Designing a nanobody against ribosomal protein uL22

Charged side chains sit beside small nonpolar patches at this site on large ribosomal subunit protein uL22 from Spirochaetota. A binder must cover those patches without stranding the nearby charges away from water. All structures and binding effects here come from computation, with none measured.

Target sequence: MEAKKGYKAFAKNLPMSPFKIRPIADNIRRKPYSEAIAILENLPNKGAKFLKKVIQSAAANALNQNNMLDEDSLYIKELMVDGGPIQKRMWPRSRGRADRLLKRSSHISVVVEEIGAGE

Starting nanobody: QVQLVESGGGLVQAGASLRLSCAASGSIDDGYYNRFGWYRQAPGKQRELVAAINLRTGKANYADSVKGRFTISRDRAKNMVYLQMNSLKPEDTAVYYCNFRRLYLDSSDESWGQGTQVTVSS

Co-folded model of the target and the binder:
Amino acid sequence: MEAKKGYKAFAKNLPMSPFKIRPIADNIRRKPYSEAIAILENLPNKGAKFLKKVIQSAAANALNQNNMLDEDSLYIKELMVDGGPIQKRMWPRSRGRADRLLKRSSHISVVVEEIGAGE
Amino acid sequence: QVQLVESGGGLVQAGASLRLSCAASGSIDDGYYNRFGWYRQAPGKQRELVAAINLRTGKANYADSVKGRFTISRDRAKNMVYLQMNSLKPEDTAVYYCNFRRLYLDSSDESWGQGTQVTVSS
Repeated sequence: MEAKKGYKAFAKNLPMSPFKIRPIADNIRRKPYSEAIAILENLPNKGAKFLKKVIQSAAANALNQNNMLDEDSLYIKELMVDGGPIQKRMWPRSRGRADRLLKRSSHISVVVEEIGAGE
Repeated sequence: QVQLVESGGGLVQAGASLRLSCAASGSIDDGYYNRFGWYRQAPGKQRELVAAINLRTGKANYADSVKGRFTISRDRAKNMVYLQMNSLKPEDTAVYYCNFRRLYLDSSDESWGQGTQVTVSS
């Protein structure tokens, strides 16, 4: 009988708005690891790639800590997408004006856990 | 529920080989994760997983104490799982159990065989 254990990974200061990442995260939260990876691989956007990398890192941490563990037995227990630092950028415009642009960043936190361990 | 029957145990000398077999009946592919495993339990010790095989991928995993000596395999057509045990040591003496585990998101389903004794004399 194995003890319940969550395996974590983080990505910080990703150059993308959390508003673009959160809908993708919502679609994969609480899904099995293999299903989540398949969903992300079929999405062509950068947010899906960031999520895939962090989730894969969490699974790798799990396998390093327990070499009897199989990725197929993991699911996305927690997936948090937080806002990171905001940069203000100025774009020159015609007629001597400049527009303010907000460059948002994101932090992603992932916990994977063995399926069925929460009984 | 899957039913499991083990066979192939016995008394052997150190250095010998044995092949354990596990016959399964019932559905084995309806979970998110479906796995056969071989566990062993020596007198006075806790049951430990020694080998496991993922039914979807065929990937096998082994406890450090048996790596290189034991091989888990399956015959998909016969619903059989095998444990080839080579270079047996007295420390391998135990009752060996076949196990099937299905994982669902919030629960699991497990089946156990009755066990087969393996005794390795020095």

Numbering is sequential along each chain, rather than by an antibody scheme. Every substitution is in the binder and is made on the current lead, initially the starting nanobody.

Do tyrosine 33 to phenylalanine, leucine 103 to glycine, aspartate 106 to glutamate and serine 107 to tyrosine push affinity up or down? Prediction: up. In CDR1, Phe33 keeps the tyrosine's contacts with target Asp70, Asp72 and Ser73 and adds Ile115. In CDR3, the longer Glu106 forms a salt bridge with target Arg30 and a backbone hydrogen bond with Gly118. These gains may outweigh Leu103's lost packing on target Ser73 and Ile115, though no substitution is isolated. This mutant becomes the current lead.

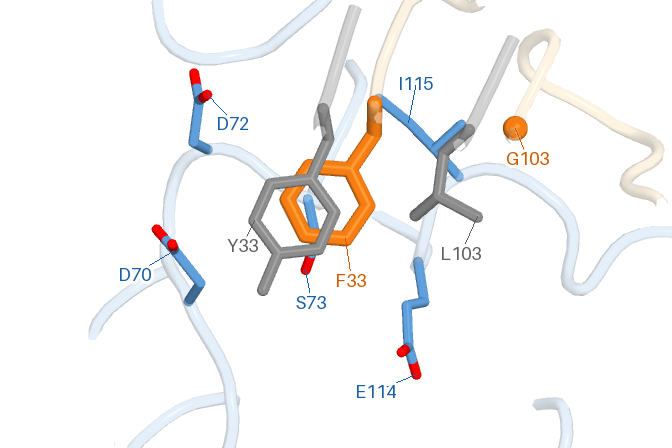
Tyrosine 33 to phenylalanine and leucine 103 to glycine, with old side chains gray, new ones orange, and target residues including Asp72, Ser73 and Ile115 blue. Dashes in these pictures mark polar contacts in a single prediction; a bond that most other predictions lack is treated as absent in the text.

Would I regret ordering tyrosine 104 to proline with leucine 105 to tyrosine? Prediction: probably, as binding gets much worse. No reliable pose emerges. In the current lead, Leu105 rests against target Pro32 and Tyr75 and hydrogen-bonds backbone to backbone with Gly116. A bulkier ring there, or a rigid proline next door, could disrupt this arrangement. Neither is kept.

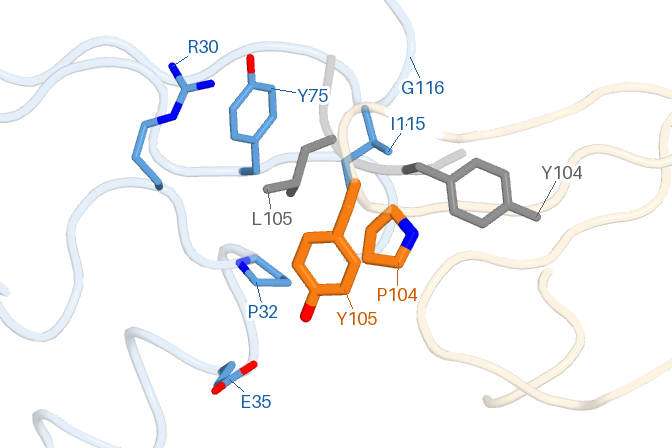
Tyrosine 104 to proline and leucine 105 to tyrosine, near target Pro32, Tyr75 and Gly116.

Does asparagine 54 to aspartate with leucine 105 to isoleucine raise, lower or preserve binding? Prediction: it lowers it sharply. The model cannot place this binder with confidence. Asn54 in CDR2 hydrogen-bonds to target Asp70 and Asp72, which would probably repel an aspartate. Isoleucine may also fit differently from leucine. The current lead stays.

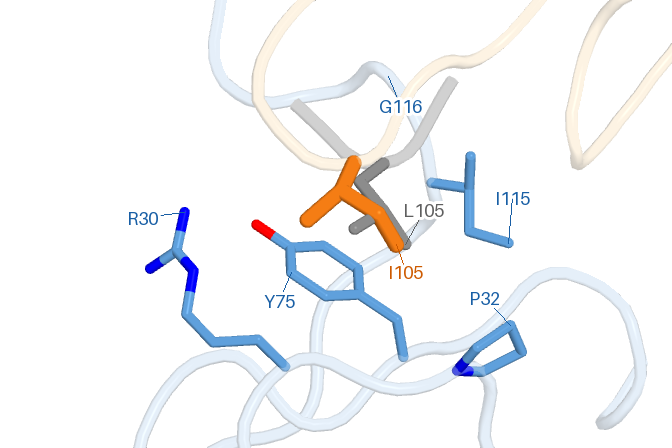
Leucine 105 to isoleucine, near target Pro32, Tyr75 and Ile115.

Which binds more strongly, the current lead or a mutant with phenylalanine 33 to methionine and leucine 105 to glycine? Prediction: the current lead, which is retained. Met33 gains target Pro32 but leaves Asp70 and Asp72, while Gly105 gives up leucine's packing and backbone bond. The pose shifts, and binder Glu106 loses target Arg30. A new salt bridge from binder Arg35 to target Glu114 apparently cannot compensate.

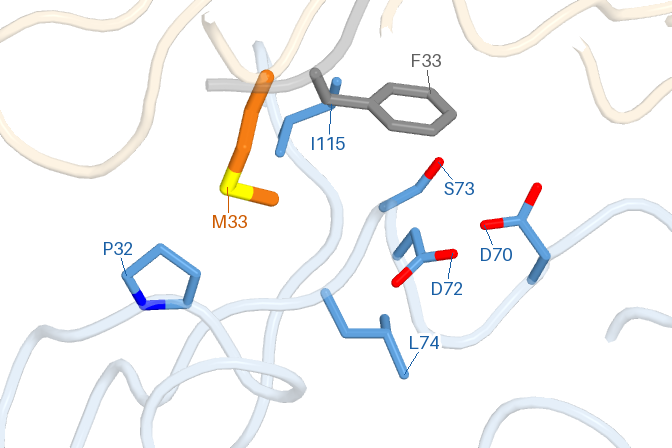
Phenylalanine 33 to methionine, near target Pro32, Asp72, Ser73 and Ile115.

Would binding be better or worse after threonine 57 to leucine and tyrosine 104 to glutamine? Prediction: far worse. No dependable pose is found. Binder Thr57 only grazes target Asp72, and binder Tyr104 only grazes target Ile115, so their contacts do not explain the loss. Both substitutions are dropped.

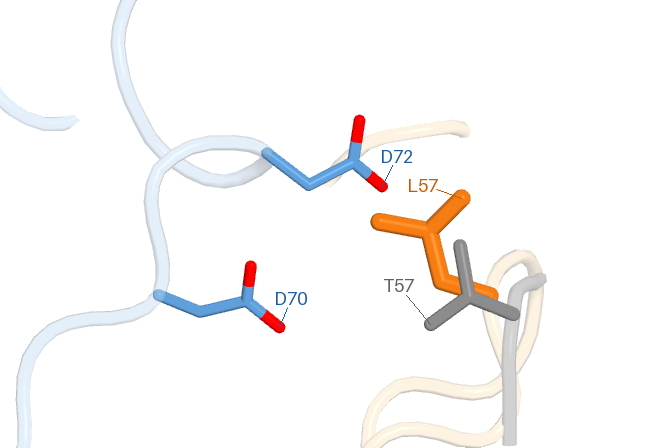
Threonine 57 to leucine, laid onto the earlier design's pose near target Asp70 and Asp72.

Do phenylalanine 33 to tyrosine and glutamate 106 to glycine undermine what the current lead does well? Prediction: yes, severely. The binding mode becomes uncertain. Glycine cannot form the salt bridge to target Arg30 and may loosen CDR3. The starting binder holds a pose with Tyr33, so that reversion seems the less likely cause. Neither goes forward.

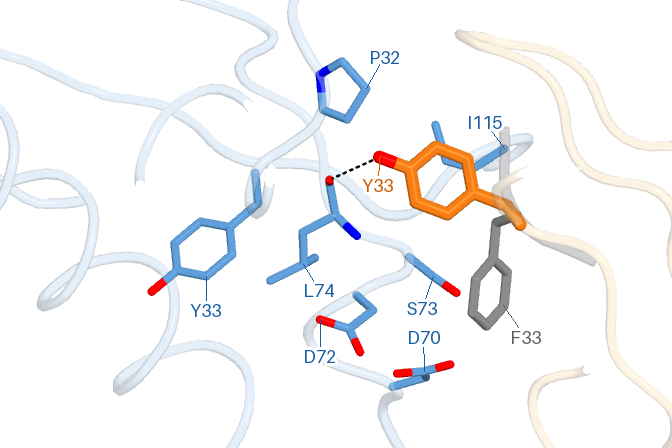
Binder phenylalanine 33 to tyrosine, near target Asp70, Asp72, Ser73 and Ile115.

Does affinity go up or down with tyrosine 32 to serine, phenylalanine 33 to tyrosine, arginine 101 to lysine and tyrosine 104 to aspartate? Prediction: far down. No convincing complex results. Serine removes the ring that lies against target Pro32, and aspartate brings negative charge to an already acidic site. Binder Arg101 has only a marginal contact with target Glu114 to lose. The cause is unresolved, and the current lead stands.

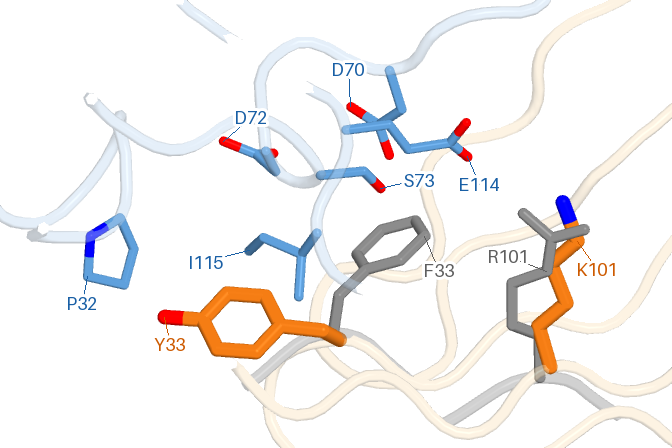
Phenylalanine 33 to tyrosine and arginine 101 to lysine, near target Asp72, Glu114 and Ile115.

Is asparagine 54 to phenylalanine with arginine 56 to lysine an order I'd regret? Prediction: probably, since binding weakens. Phe54 touches target Asp70 and Asp72 but cannot replace asparagine's hydrogen bonds. Lys56 keeps the positive charge yet loses the salt bridge to target Asp72, perhaps lacking arginine's reach and geometry. The pose moves, and the mutant is set aside.

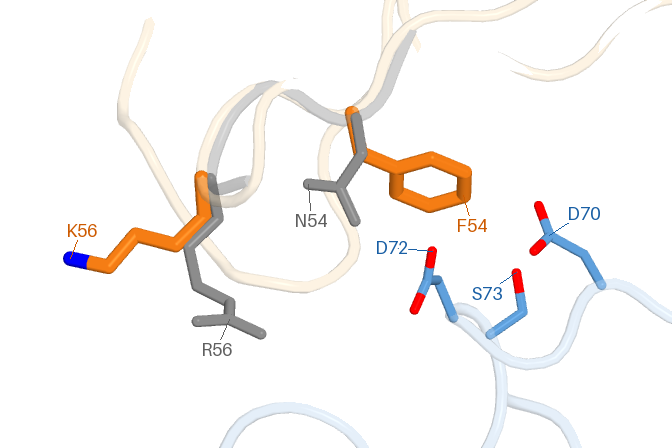
Asparagine 54 to phenylalanine and arginine 56 to lysine, near target Asp70 and Asp72, with the old binder laid onto the new pose.

Is binding raised, lowered or preserved by lysine 59 to serine, asparagine 61 to histidine, tyrosine 104 to leucine and serine 108 to asparagine? Prediction: greatly lowered. No trustworthy pose appears. The substitutions may disturb binder Asn61's contact with target Met68 or binder Ser108's hydrogen bond to the target Gly116 backbone. Binder Tyr104 is again replaced, and may help shape CDR3 despite its faint contact. None is kept.

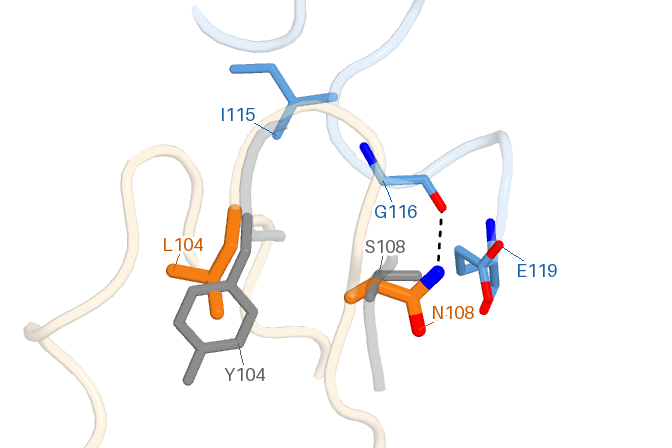
Tyrosine 104 to leucine and serine 108 to asparagine, near target Ile115, Gly116 and Glu119.

How does tyrosine 32 to valine with arginine 101 to phenylalanine rank against the current lead? Prediction: the mutant appears stronger. Val32 still meets target Pro32, so that contact needs no ring. Phe101 trades a faint contact with target Glu114 for faint ones with Ile115 and Gly116. A nonpolar group may suit that spot, but the contacts explain little. This mutant becomes the current lead.

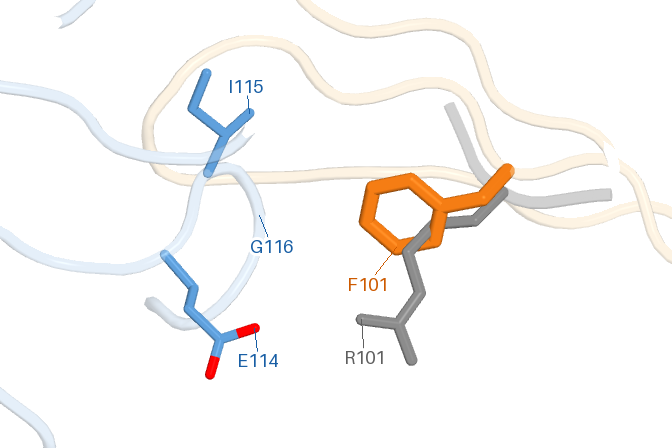
Arginine 101 to phenylalanine, near target Glu114, Ile115 and Gly116.

Would the binder do better or worse after aspartate 30 to glycine, asparagine 61 to valine and tyrosine 107 to serine? Prediction: better. Val61 offers target Met68 a nonpolar partner in place of an amide, and binder Ala63 joins that contact. Binder Val32 moves from target Pro32 to Ile115. Binder positions 30 and 107 make little or no contact, though removing Asp30 might ease repulsion from the acidic site. All three enter the current lead.

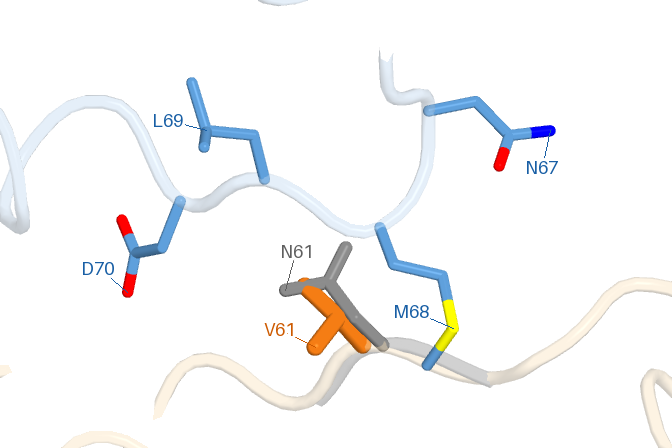
Asparagine 61 to valine, near target Asn67, Met68 and Leu69.

Do arginine 56 to lysine, valine 61 to asparagine and phenylalanine 101 to glutamate undermine the current lead's binding? Prediction: yes, heavily. Lys56 again misses target Asp72. Asn61 still touches target Met68, but binder Ala63 no longer does. Glu101 places a negative charge by target Ile115, possibly unwelcome so near Glu114. The mutant is discarded.

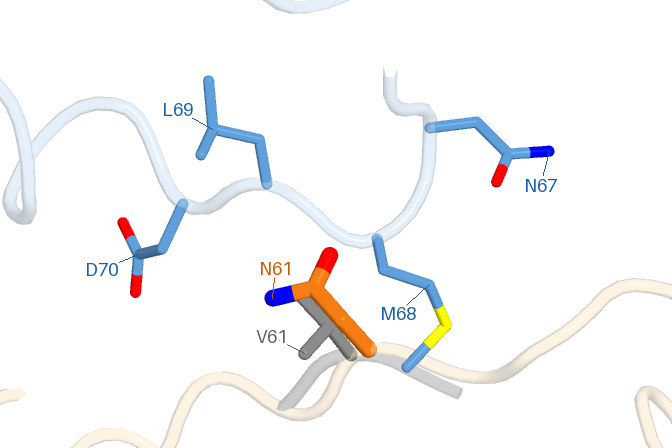
Valine 61 to asparagine, near target Asn67, Met68 and Asp70.

Which way do threonine 57 to alanine, leucine 105 to isoleucine and serine 108 to threonine push affinity? Prediction: steeply down. Ile105 retains target Pro32 and Tyr75 and adds Ile115, but loses the backbone bond to Gly116. Thr108 also loses its hydrogen bond to target Gly116, bonding to Glu119 instead. Ala57 changes little at the interface. Branching close to the backbone may put CDR3 out of register with the target's tail. The current lead remains.

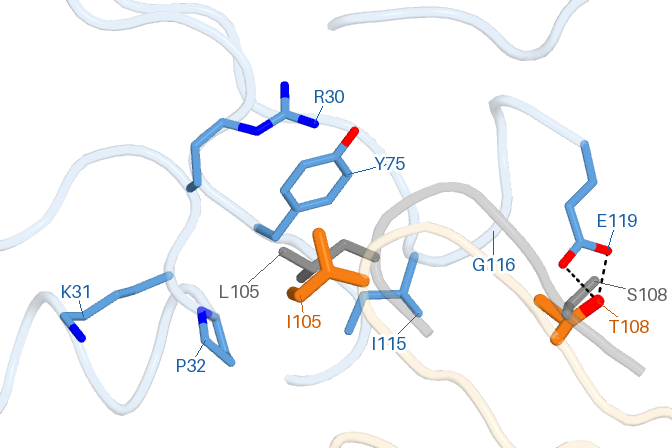
Leucine 105 to isoleucine and serine 108 to threonine, near target Pro32, Tyr75, Gly116 and Glu119.

Would I regret ordering phenylalanine 33 to tyrosine, asparagine 54 to glycine and arginine 56 to alanine? Prediction: probably, because binding declines. Tyr33 keeps phenylalanine's contacts, but Gly54 and Ala56 surrender the hydrogen bonds and salt bridge at target Asp70 and Asp72. A new hydrogen bond from binder Thr57 to target Asp72 seems insufficient. The substitutions are left behind.

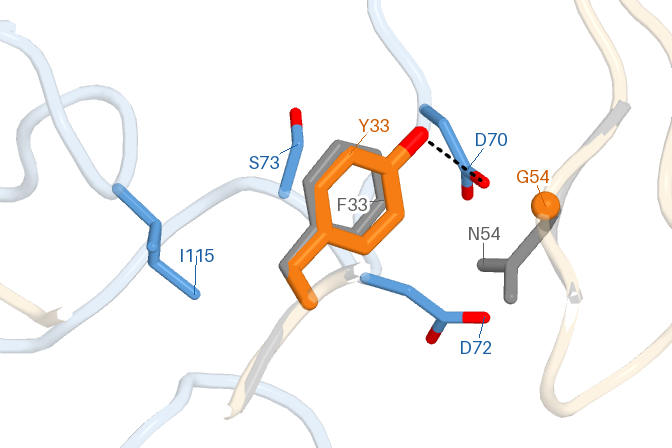
Phenylalanine 33 to tyrosine and asparagine 54 to glycine, near target Asp70, Asp72 and Ser73.

Does valine 61 to tyrosine with serine 108 to isoleucine raise, lower or preserve binding? Prediction: it lowers it. Tyr61 keeps target Met68 and adds a hydrogen bond to Asp70, but binder Ala63 loses Met68. Ile108 lies against target Gly116 without the hydroxyl that serine uses to bond to it. These losses may outweigh the added bond, and the current lead holds.

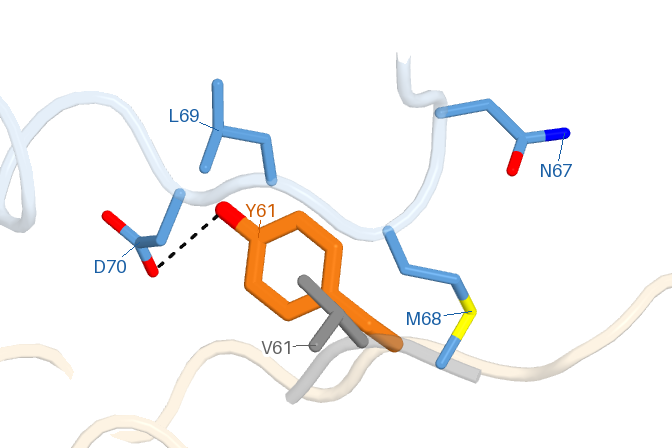
Valine 61 to tyrosine, near target Met68 and Asp70.

Which is stronger, the current lead or a mutant with valine 32 to threonine, arginine 56 to threonine, leucine 105 to tyrosine and glutamate 106 to asparagine? Prediction: the current lead, by far, so it stays. Thr56 and Asn106 lose the salt bridges to target Asp72 and Arg30, respectively. Tyr105 leaves target Tyr75 and Gly116 for Arg30 and Lys31, while Thr32 exchanges target Ile115 for Pro32. Several anchors go together, so none can be singled out.

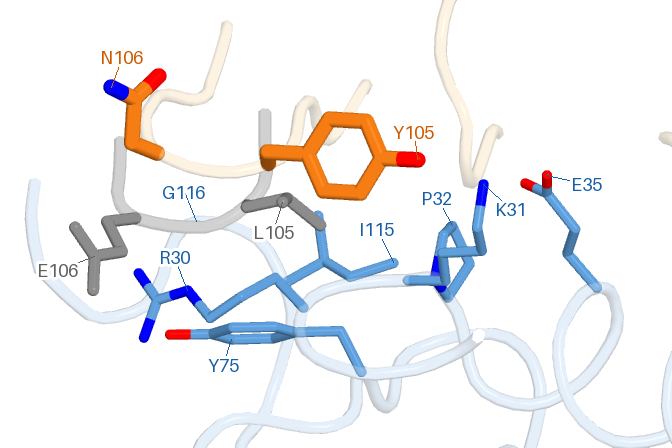
Leucine 105 to tyrosine and glutamate 106 to asparagine, near target Arg30, Pro32 and Tyr75.

Is binding better or worse after leucine 105 to threonine and serine 107 to glycine? Prediction: much worse. Thr105 loses the packing on target Pro32 and Tyr75 and the backbone bond to Gly116. Neighboring Glu106 loses its bonds to target Arg30 and Tyr75, suggesting that leucine helps position it. Gly107 merely brushes target Gly116, as serine does, but could add flexibility. Neither is adopted.

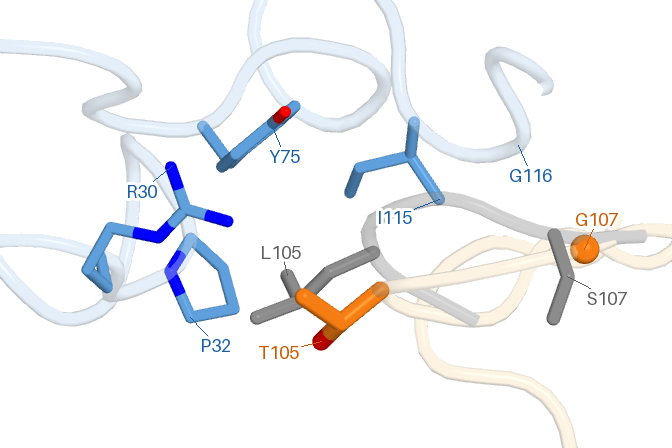
Leucine 105 to threonine and serine 107 to glycine, near target Arg30, Pro32 and Tyr75.

The best design overall differs from the start by Gly30, Val32, Phe33, Val61, Phe101, Gly103 and Glu106. It is predicted to bind far better than the starting nanobody, with a confidently modelled interface.

Final nanobody: QVQLVESGGGLVQAGASLRLSCAASGSIDGGVFNRFGWYRQAPGKQRELVAAINLRTGKAVYADSVKGRFTISRDRAKNMVYLQMNSLKPEDTAVYYCNFFRGYLESSDESWGQGTQVTVSS

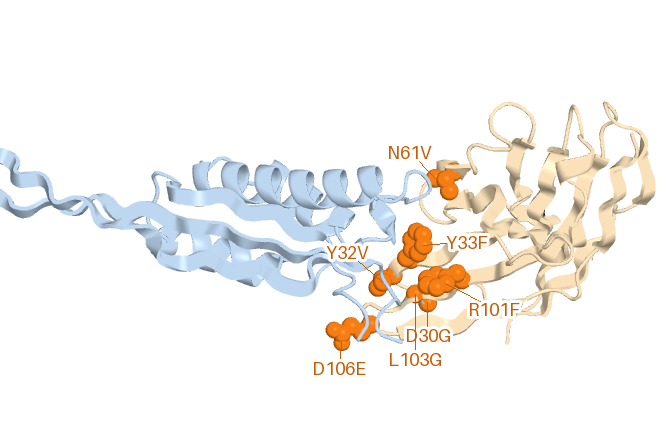
The whole final complex, with the target pale blue, the binder pale orange, and side chains that differ from the start as orange spheres.

Because substitutions come in groups, the lessons for single positions are inferences. In CDR3, the predictions favor leucine at 105 against target Pro32 and Tyr75, with its backbone bonded to Gly116. They favor glutamate at 106 for target Arg30 and Tyr75, and serine at 108 for the Gly116 backbone. In CDR2, they favor the hydrogen-bond donor Asn54 for target Asp70 and Asp72, and Arg56 for the Asp72 salt bridge.

Nonpolar binder side chains complete the modelled interface: Val32 and Phe33 cover target Ile115, while Leu49, Val61 and Ala63 gather around target Met68, beside a hydrogen bond from binder Asp64 to target Asn67. The predictions argue against adding negative charge near the target's acidic residues, substituting even lysine for binder Arg56, reshaping binder Leu105 or Ser108, and replacing binder Tyr104, however little it appears to touch.